User: The target is the DUF3016 domain-containing protein from Thalassotalea euphylliae, or possibly one domain of it, and the binder is a 113-residue nanobody. How does the starting design sit on it?

Target: MKQTTSVVITALISSTLSFSSLASSSSALSPATNKVEINWTNAEHYRDLRSTTETKQATQRRFFKEMGEYLNHLSTQLPDGYKLALEVTQVDLAGRIRFVNGQQVRIVKDIDYPNMAFSYRLTAPNGQLIKAETAQVKGKRFLLGAQHQPHKLKPFAYEKKMIEAWFDKHIVPQI

Starting nanobody: EVQLVESGGGVVQPGGSLRLSCVASRITVSSIHTAWYRQTPGNQRDWLATIHIDGRTNYADSVKGRFTVSRDNAKNTVYLQMNSLRPEDTALYYCRDLTRSYWGQGTLVTVSS

Backbone model:
């Protein structure tokens, strides 16, 4: 078993997965002020989370920060006491790095949609599990849009739009 | 294509009221979860209120008690009633079917004396 993140994680891990009878030893830095907790597991095996201008680790750090902040922003829709926990197991950024004339360049075509795989748990204020599923989220229509997209110039805008669509479709109806 | 079109924005004084409309075509408002958002320049869109298919409603803390979302199935319209308006409510307001990625042009609300 490759568990690069101790985890710990989440009071929301109520399954009896015996790799640990859980210690709820997640860091106190997140849970009190955030309704969302994200565990990025086995990030070295993500299909495409890198860039041509910095190290893979630097790109991963930026992505985790930006997506974490964005999910916290979305979480303002969660009523008090609700919690959402994600365990992310795959990230594939929009576009694909290809060789063009001997140089690596990220090319964004409509077939190179962003995608993420994760499991998630949504709990009510009393700890009741509302929904827990494994998801493969694909932003297949990420280049199609007739309307202004004010996030278009910000880092990871395609991936943020994809996760927002997932949140709106799968989380909001449950609260 | 399915469209949700916002209207009813305008200029109002602090403490005033305004009702925004979100008219649907090619889909019925009773069959969707509809949400209202607002946005100021340079910032992300902020969620305000949702009316669910079953009629349940949720509100952001910043607007609870002042804003009411409702639905009129005969007119195929979702409303946002905004009372006790404040200057910080000045923004571009959007309605949206939560199962779609589409954003309209919005309707501008300005709260100023």
């Amino acid at each position: 078993m490759k568990q690069t993140t101790s985890v710990v994680i989440t009071a929301l891990i109520s399954s009896t997965l015996s790799f640990s009878s859980l210690a709820s030893s997640s860091s106190a830095l997140s849970p009190a002020t955030n309704k969302v907790e994200i565990n990025w597991t086995n990030a070295e095996h993500y299909r495409d989370l890198r860039s041509t201008t910095e190290t893979k680790q630097a790109t991963q750090r930026r992505f985790f920060k930006e997506m974490g902040e964005y999910l916290n922003h979305l979480s303002t829709q969660l009523p008090d006491g609700y919690k959402l926990a994600l365990e992310v197991t795959q990230v594939d950024l929009a576009g694909r790095i290809r060789f063009v004339n001997g140089q690596q360049v990220r090319i964004v075509k409509d077939i190179d949609y962003p995608n993420m795989a994760f499991s998630y748990r949504l709990t009510a204020p009393n700890g009741q599990l509302i929904k827990a599923e494994t998801a493969q989220v694909k932003g297949k229509r990420f280049l199609l849009g007739a309307q202004h997209q004010p996030h278009k110039l910000k880092p990871f805008a395609y991936e943020k739009k994809m996760i927002e669509a997932w949140f709106d479709k799968h989380i909001v109806p449950q609260i | 294509e399915v469209q949700l079109v916002e209207s009813g924005g305008g200029v109002v004084q602090p403490g005033g009221s305004l009702r925004l409309s979100c008219v649907a075509s090619r889909i019925t408002v009773s069959s969707i979860h509809t949400a209202w958002y607002r946005q100021t320049p340079g910032n992300q869109r902020d969620w305000l209120a949702t009316i669910h298919i079953d009629g349940r409603t949720n509100y952001a803390d910043s607007v609870k008690g002042r804003f009411t979302v409702s639905r009129d199935n005969a007119k195929n319209t979702v409303y946002l009633q905004m009372n006790s308006l404040r200057p910080e409510d000045t923004a571009l307001y959007y309605c949206r079917d939560l199962t779609r990625s589409y954003w309209g042009q919005g309707t501008l609300v300005t709260v100023s004396s």

Expert: It uses both its framework and its CDR loops against a largely helical surface. Numbering runs sequentially along each chain and follows no antibody scheme. In the framework, Q44 lies against target Y70 and H73, R45 makes a backbone hydrogen bond to H73, and W47 rests on T76 and Q77. Binder Q39 and R45 also meet target P150, while binder D61 sits near the like-charged target D80.

In CDR1, H33 leans on target P173. In CDR2, H52 covers target V172, and R56 hydrogen-bonds to the backbone of P173 and I175. In CDR3, R96 forms salt bridges with target E164 and D168, and L98 lies against D168 and V172.

Every structure and outcome here is computed, with no affinity measurement behind it. Each step is compared with the incumbent, the best design so far.

User: The first step is N58Y in CDR2, where the asparagine only grazes target I175. Would it be a gain or a loss for binding?

Expert: A large predicted loss. The variant has no reliable placement on the target, so there are no new contacts to read. The bulky ring may not fit at this edge of the interface, or the asparagine's amide may help shape the binder.

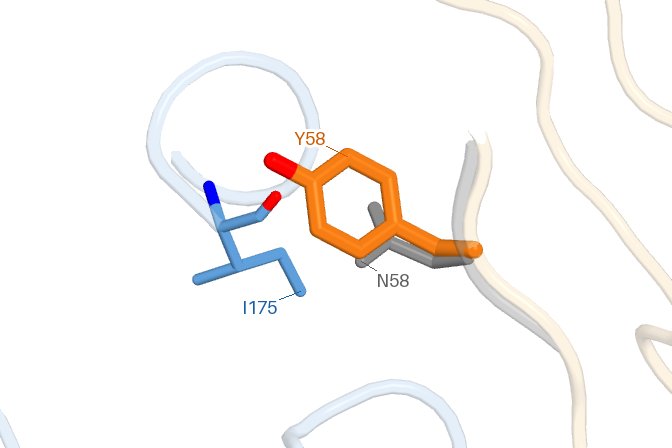
N58Y laid onto the earlier design's pose near target I175, with the old side chain gray, the new one orange and target residues blue. Dashes in these pictures mark polar contacts in a single prediction; the discussion ignores those that don't recur across predictions.

User: H33K replaces the histidine that leans on target P173. Does it weaken or strengthen the association?

Expert: It is predicted to weaken it, and the complex becomes uncertain. A long, charged lysine is plausibly a poor neighbor for the nonpolar proline ring.

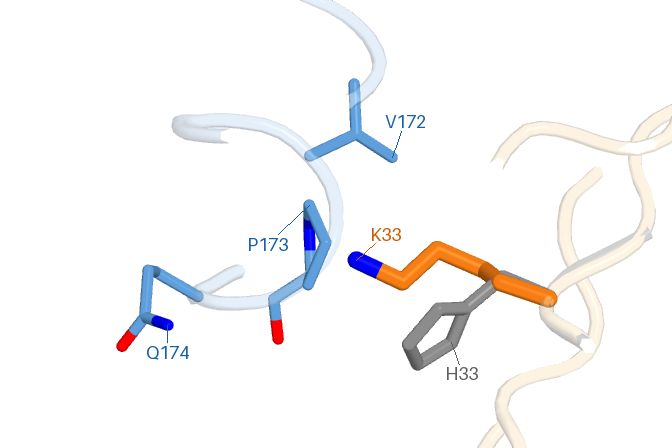
H33K laid onto the earlier design's pose, with target V172, P173 and Q174.

User: R56 hydrogen-bonds to the target backbone at P173 and I175. How does R56F compare with the incumbent?

Expert: It probably underperforms by a wide margin, and no dependable binding mode emerges. Arginine can donate hydrogen bonds to backbone carbonyls from the end of a long side chain. Phenylalanine has no such donors, which likely explains the loss.

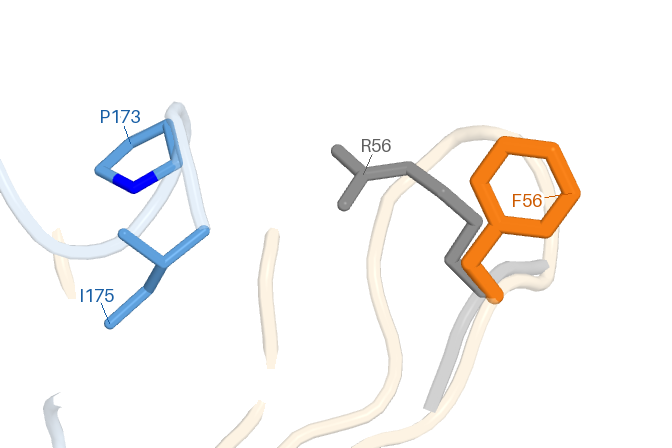
R56F laid onto the earlier design's pose, with target P173 and I175.

User: In T50L+R96H, the threonine brushes target V172 and the arginine pairs with E164 and D168. Is this a stronger binder, a weaker one, or no change?

Expert: A much weaker binder in the prediction, with no settled pose. Histidine is shorter than arginine and mostly uncharged at neutral pH, so it is unlikely to keep the salt bridges. Leucine also adds bulk at position 50, and this step cannot separate the two effects.

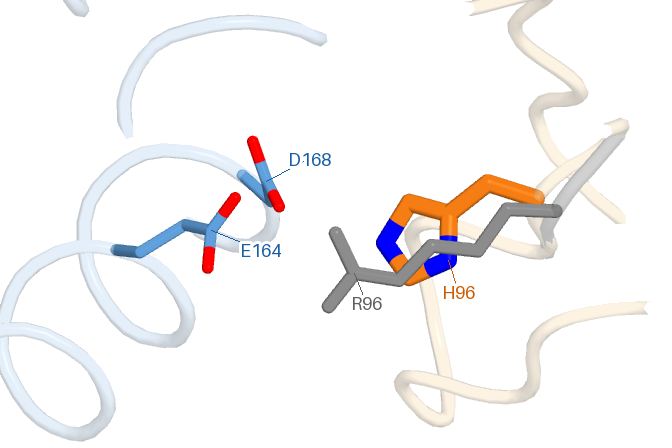
R96H from T50L+R96H, laid onto the earlier design's pose, with target E164 and D168.

User: R96Y alone replaces that same partner of target E164 and D168. Does it compromise recognition?

Expert: Yes, predicted recognition suffers badly, and the nanobody's position is unresolved. Tyrosine can donate a hydrogen bond but cannot balance the acidic pair, so the positive charge seems important.

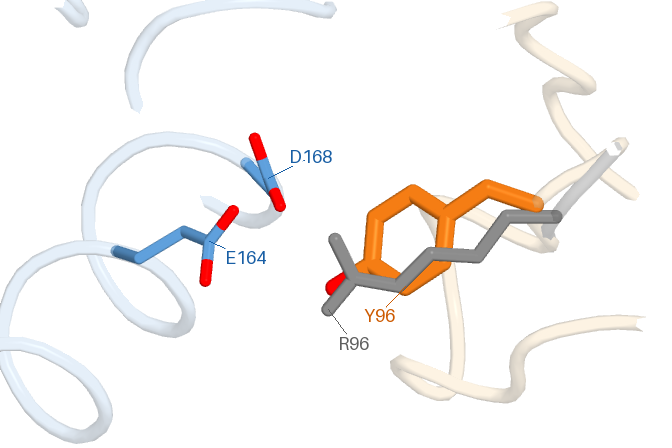
R96Y laid onto the earlier design's pose, with target E164 and D168.

User: T50 lightly touches target V172, and binder S101 skims target K161 and A165. What is the expected effect of T50D+S101D?

Expert: It is expected to diminish binding greatly, and it gives no trustworthy complex. An aspartate at 50 could be partly buried beside a nonpolar valine, while one at 101 brings negative charge toward the helix bearing target E164 and D168. Either or both could be responsible.

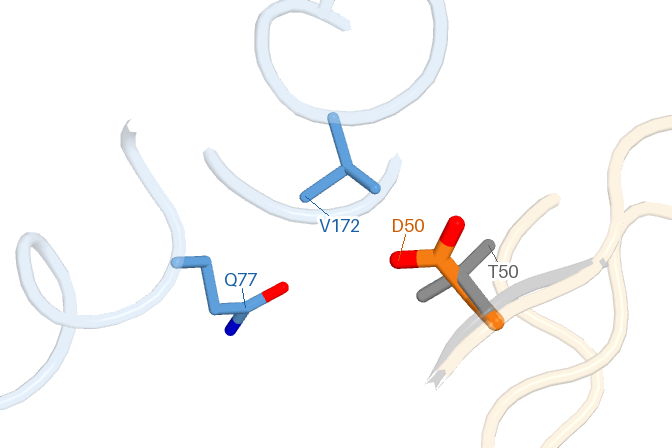
T50D from T50D+S101D, laid onto the earlier design's pose, with target Q77 and V172.

User: L98 lies against target D168 and V172. Is L98V a gain or a loss?

Expert: A large predicted gain, and this variant becomes the incumbent. V98 meets the same target residues, so the contacts alone do not explain the improvement. The shorter, beta-branched side chain may fit more snugly against the helix or steady CDR3.

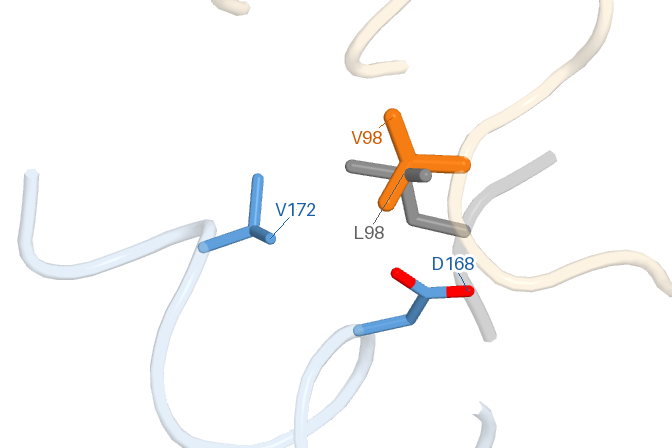
L98V with target D168 and V172.

User: In this incumbent, binder N58 lightly contacts target P79 and I175. Does N58L strengthen or weaken the association?

Expert: It weakens it sharply in the model, leaving the pose in doubt. Leucine is close to asparagine in size, so ring bulk cannot be the whole story at this position. With both leucine and tyrosine faring poorly, the small polar amide seems to matter more than its slight contacts suggest.

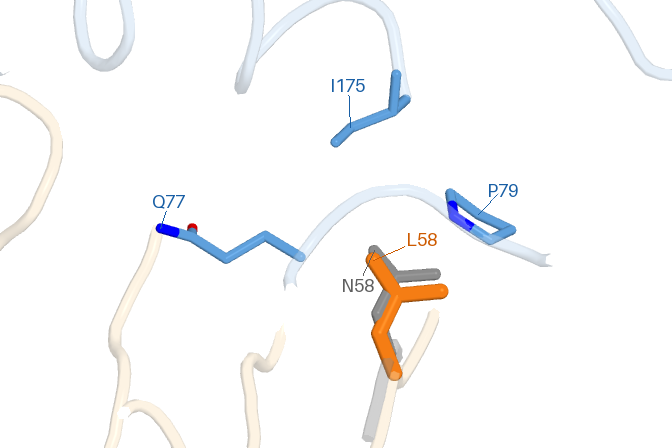
N58L with target Q77, P79 and I175.

User: I53 in CDR2 has no stable contact with the target. How does I53T measure up?

Expert: It probably matches the incumbent, which stays. The threonine also stays clear of the target, so the added polarity presumably has little to act on.

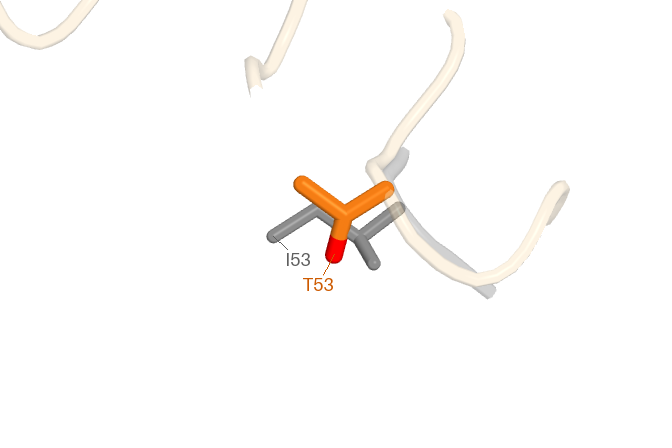
I53T, with no target residue close enough to be drawn.

User: Binder T50 now just grazes target Q77. Is T50F stronger, weaker or unchanged?

Expert: Weaker, by the prediction. The new ring presses against target Q77 and V172, but binder H33 loses its contact with P173. The extra bulk may shift the neighboring interface, so added contact at one position need not improve the whole.

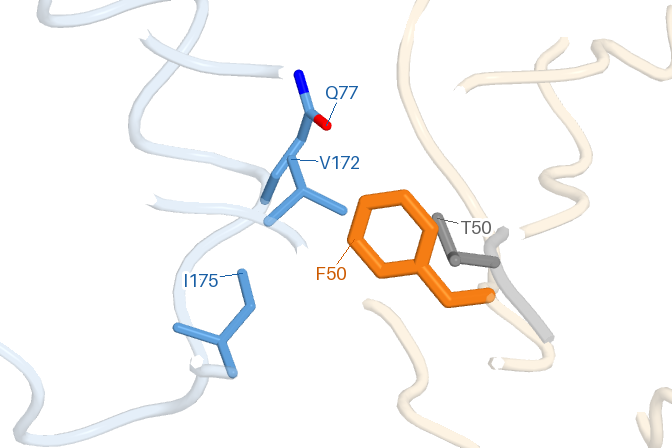
T50F with target Q77, V172 and I175.

User: H52N replaces the histidine covering target V172. Is recognition compromised?

Expert: Yes, severely in the prediction, and no convincing arrangement of the pair appears. Asparagine keeps some hydrogen-bonding ability but offers less surface. The flat ring is probably what suits the valine.

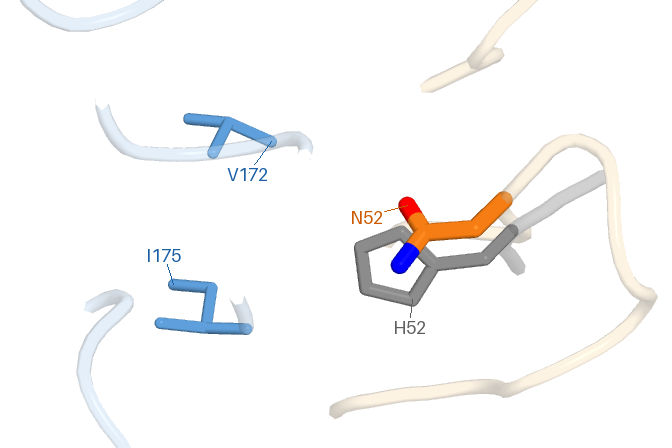
H52N with target V172 and I175.

User: R56 bonds to the backbone of target P173 and I175, and V98 sits against D168 and V172. What should I expect from R56N+V98L?

Expert: Binding is expected to fall steeply, with no well-defined pose. V98L undoes the earlier gain, but the starting design holds a pose with that leucine. This variant differs from the start only by R56N, which suggests asparagine is too short to take over arginine's hydrogen bonds.

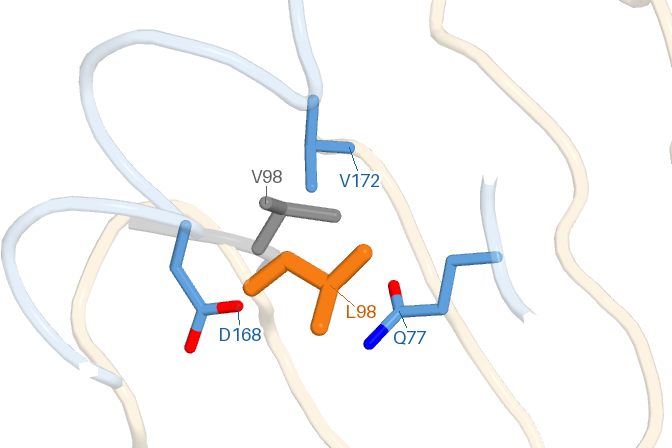
V98L from R56N+V98L, with target Q77, D168 and V172.

User: Neither T57 in CDR2 nor R100 in CDR3 keeps a contact with the target. Would T57L+R100N be a gain or a loss?

Expert: A predicted gain, and both replacements join V98 in the new incumbent. Neither new side chain engages the target, but a hydrogen bond appears between framework Y37 and target Q77. The effect may be indirect, through loop shape or how the nanobody is seated, and neither replacement can be credited alone.

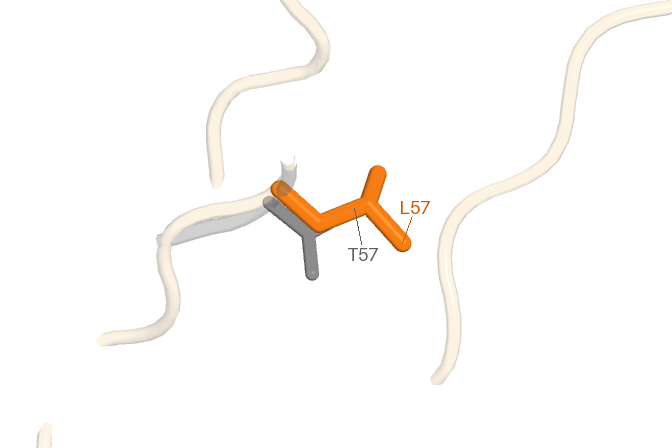
T57L from T57L+R100N, with no target residue close enough to be drawn.

User: R96 forms the salt bridges with target E164 and D168. Does R96K weaken or strengthen the association?

Expert: It is predicted to strengthen it, so K96 is carried forward. Lysine keeps the salt bridges to both residues, and the positive charge that the tyrosine and histidine variants give up. The contacts do not show why it beats arginine, though its compact charged tip may sit more easily between the carboxylates.

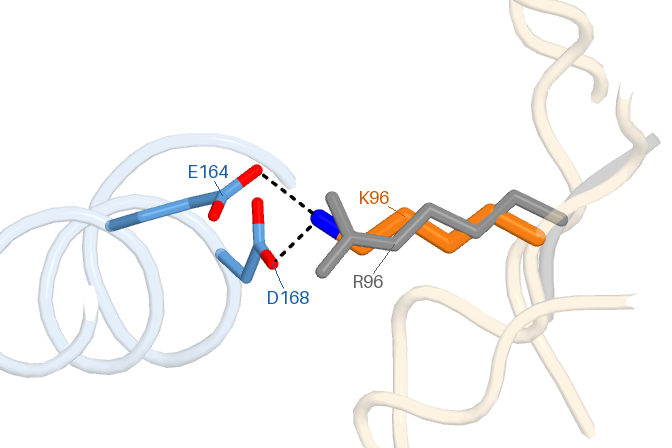
R96K with target E164 and D168.

User: I53 still makes no lasting contact with the target. How does I53T compare in this newer background?

Expert: It probably performs on a par with the incumbent and is not adopted. The threonine again stays away from the target, consistent with a position that contributes little directly.

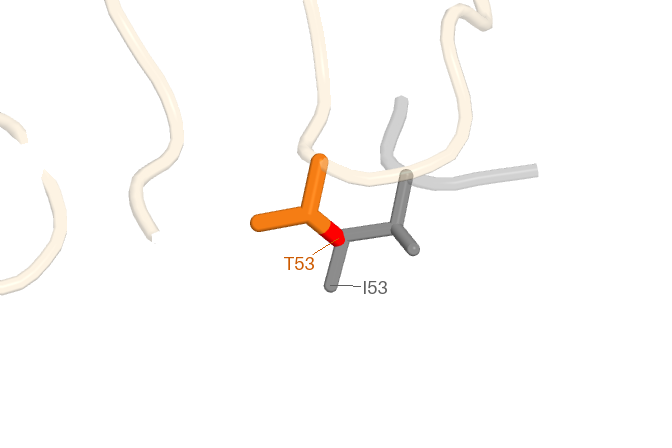
I53T in the newer background, with no target residue near enough to be drawn.

User: K96S replaces the lysine paired with target E164 and D168. Stronger binder, weaker binder or no change?

Expert: A far weaker binder, as modelled. Serine makes no persistent contact with the target, and the salt bridges are gone. Since both small and aromatic neutral residues fare poorly, this position appears to need reach and positive charge.

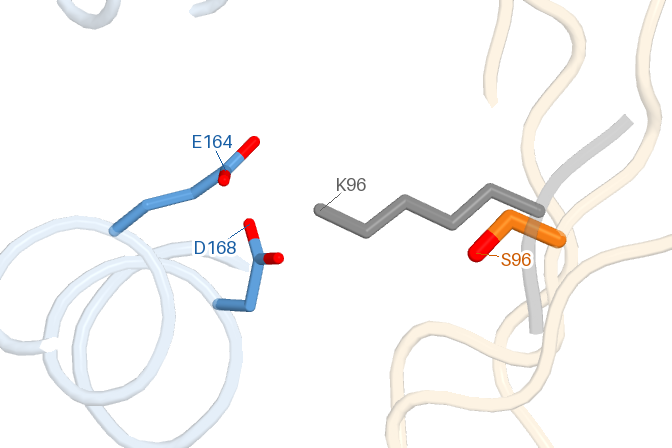
K96S with target E164 and D168.

User: Binder H33 rests on target P173. Does H33V compromise recognition?

Expert: No, predicted recognition is about the same, and the incumbent keeps H33. Valine gives up the P173 contact and only brushes V172. That contact therefore looks dispensable, and lysine's earlier loss more likely reflects its charge or length.

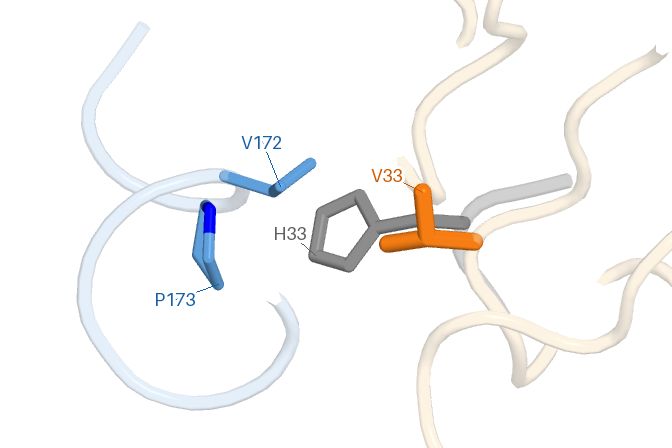
H33V with target V172 and P173.

User: Binder S101 now skims target A165 and D168. What is the expected effect of S101P?

Expert: It is expected to have essentially no effect, so S101 stays. Proline has no regular contact with the target, while binder Q44 gains a hydrogen bond to target H73. These small changes may offset each other, or both may matter little.

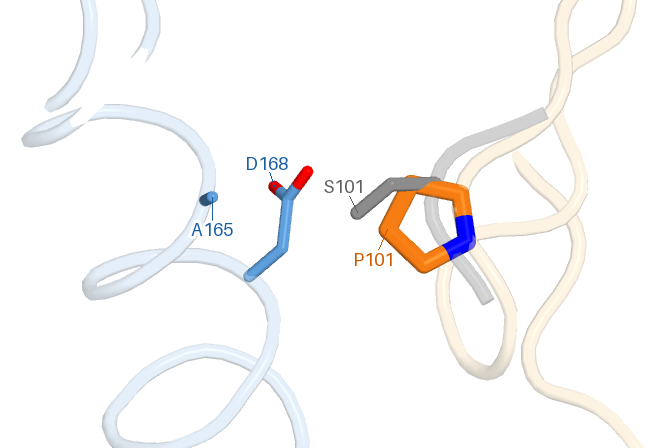
S101P with target A165 and D168.

User: Which design is best overall?

Expert: The one carrying T57L+R96K+L98V+R100N. It is predicted to bind far better than the start, and its modelled interface is confident.

Final nanobody: EVQLVESGGGVVQPGGSLRLSCVASRITVSSIHTAWYRQTPGNQRDWLATIHIDGRLNYADSVKGRFTVSRDNAKNTVYLQMNSLRPEDTALYYCKDVTNSYWGQGTLVTVSS

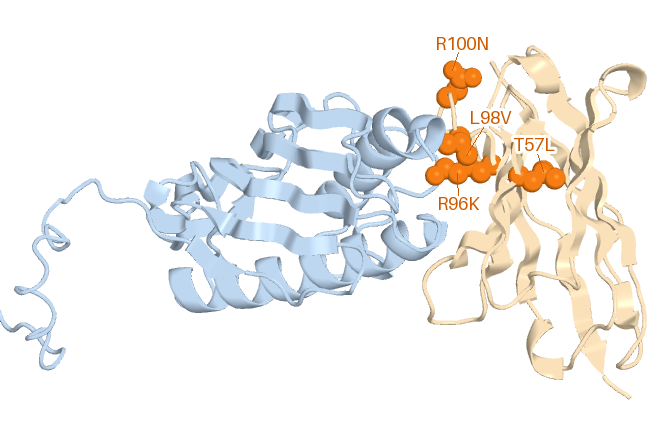
The whole final complex, with the target pale blue, the binder pale orange and the side chains that differ from the start as orange spheres.

User: What does this target want from a binder?

Expert: The predictions favor a long, positive side chain at binder position 96 facing target E164 and D168, with lysine ahead of arginine. They favor valine over leucine at 98, against D168 and V172. In CDR2 they favor the H52 ring over target V172, and R56 reaching the backbone of P173 and I175. L57 and N100 are favored as a pair, apparently indirectly.

The framework supplies the rest of the modelled interface, with Y37, Q44, R45 and W47 meeting the target helix from Y70 to Q77. These positions are not varied, so their preferences remain unknown, as does the cost of binder D61 lying near target D80.

Binder position 33 tolerates valine, 53 threonine and 101 proline, all without predicted benefit. The predictions argue against neutral residues at 96, lysine at 33, a bulky ring at 50, and aspartates at 50 and 101 together. They also argue against giving up H52 or R56, or trading the small polar N58 for leucine or tyrosine.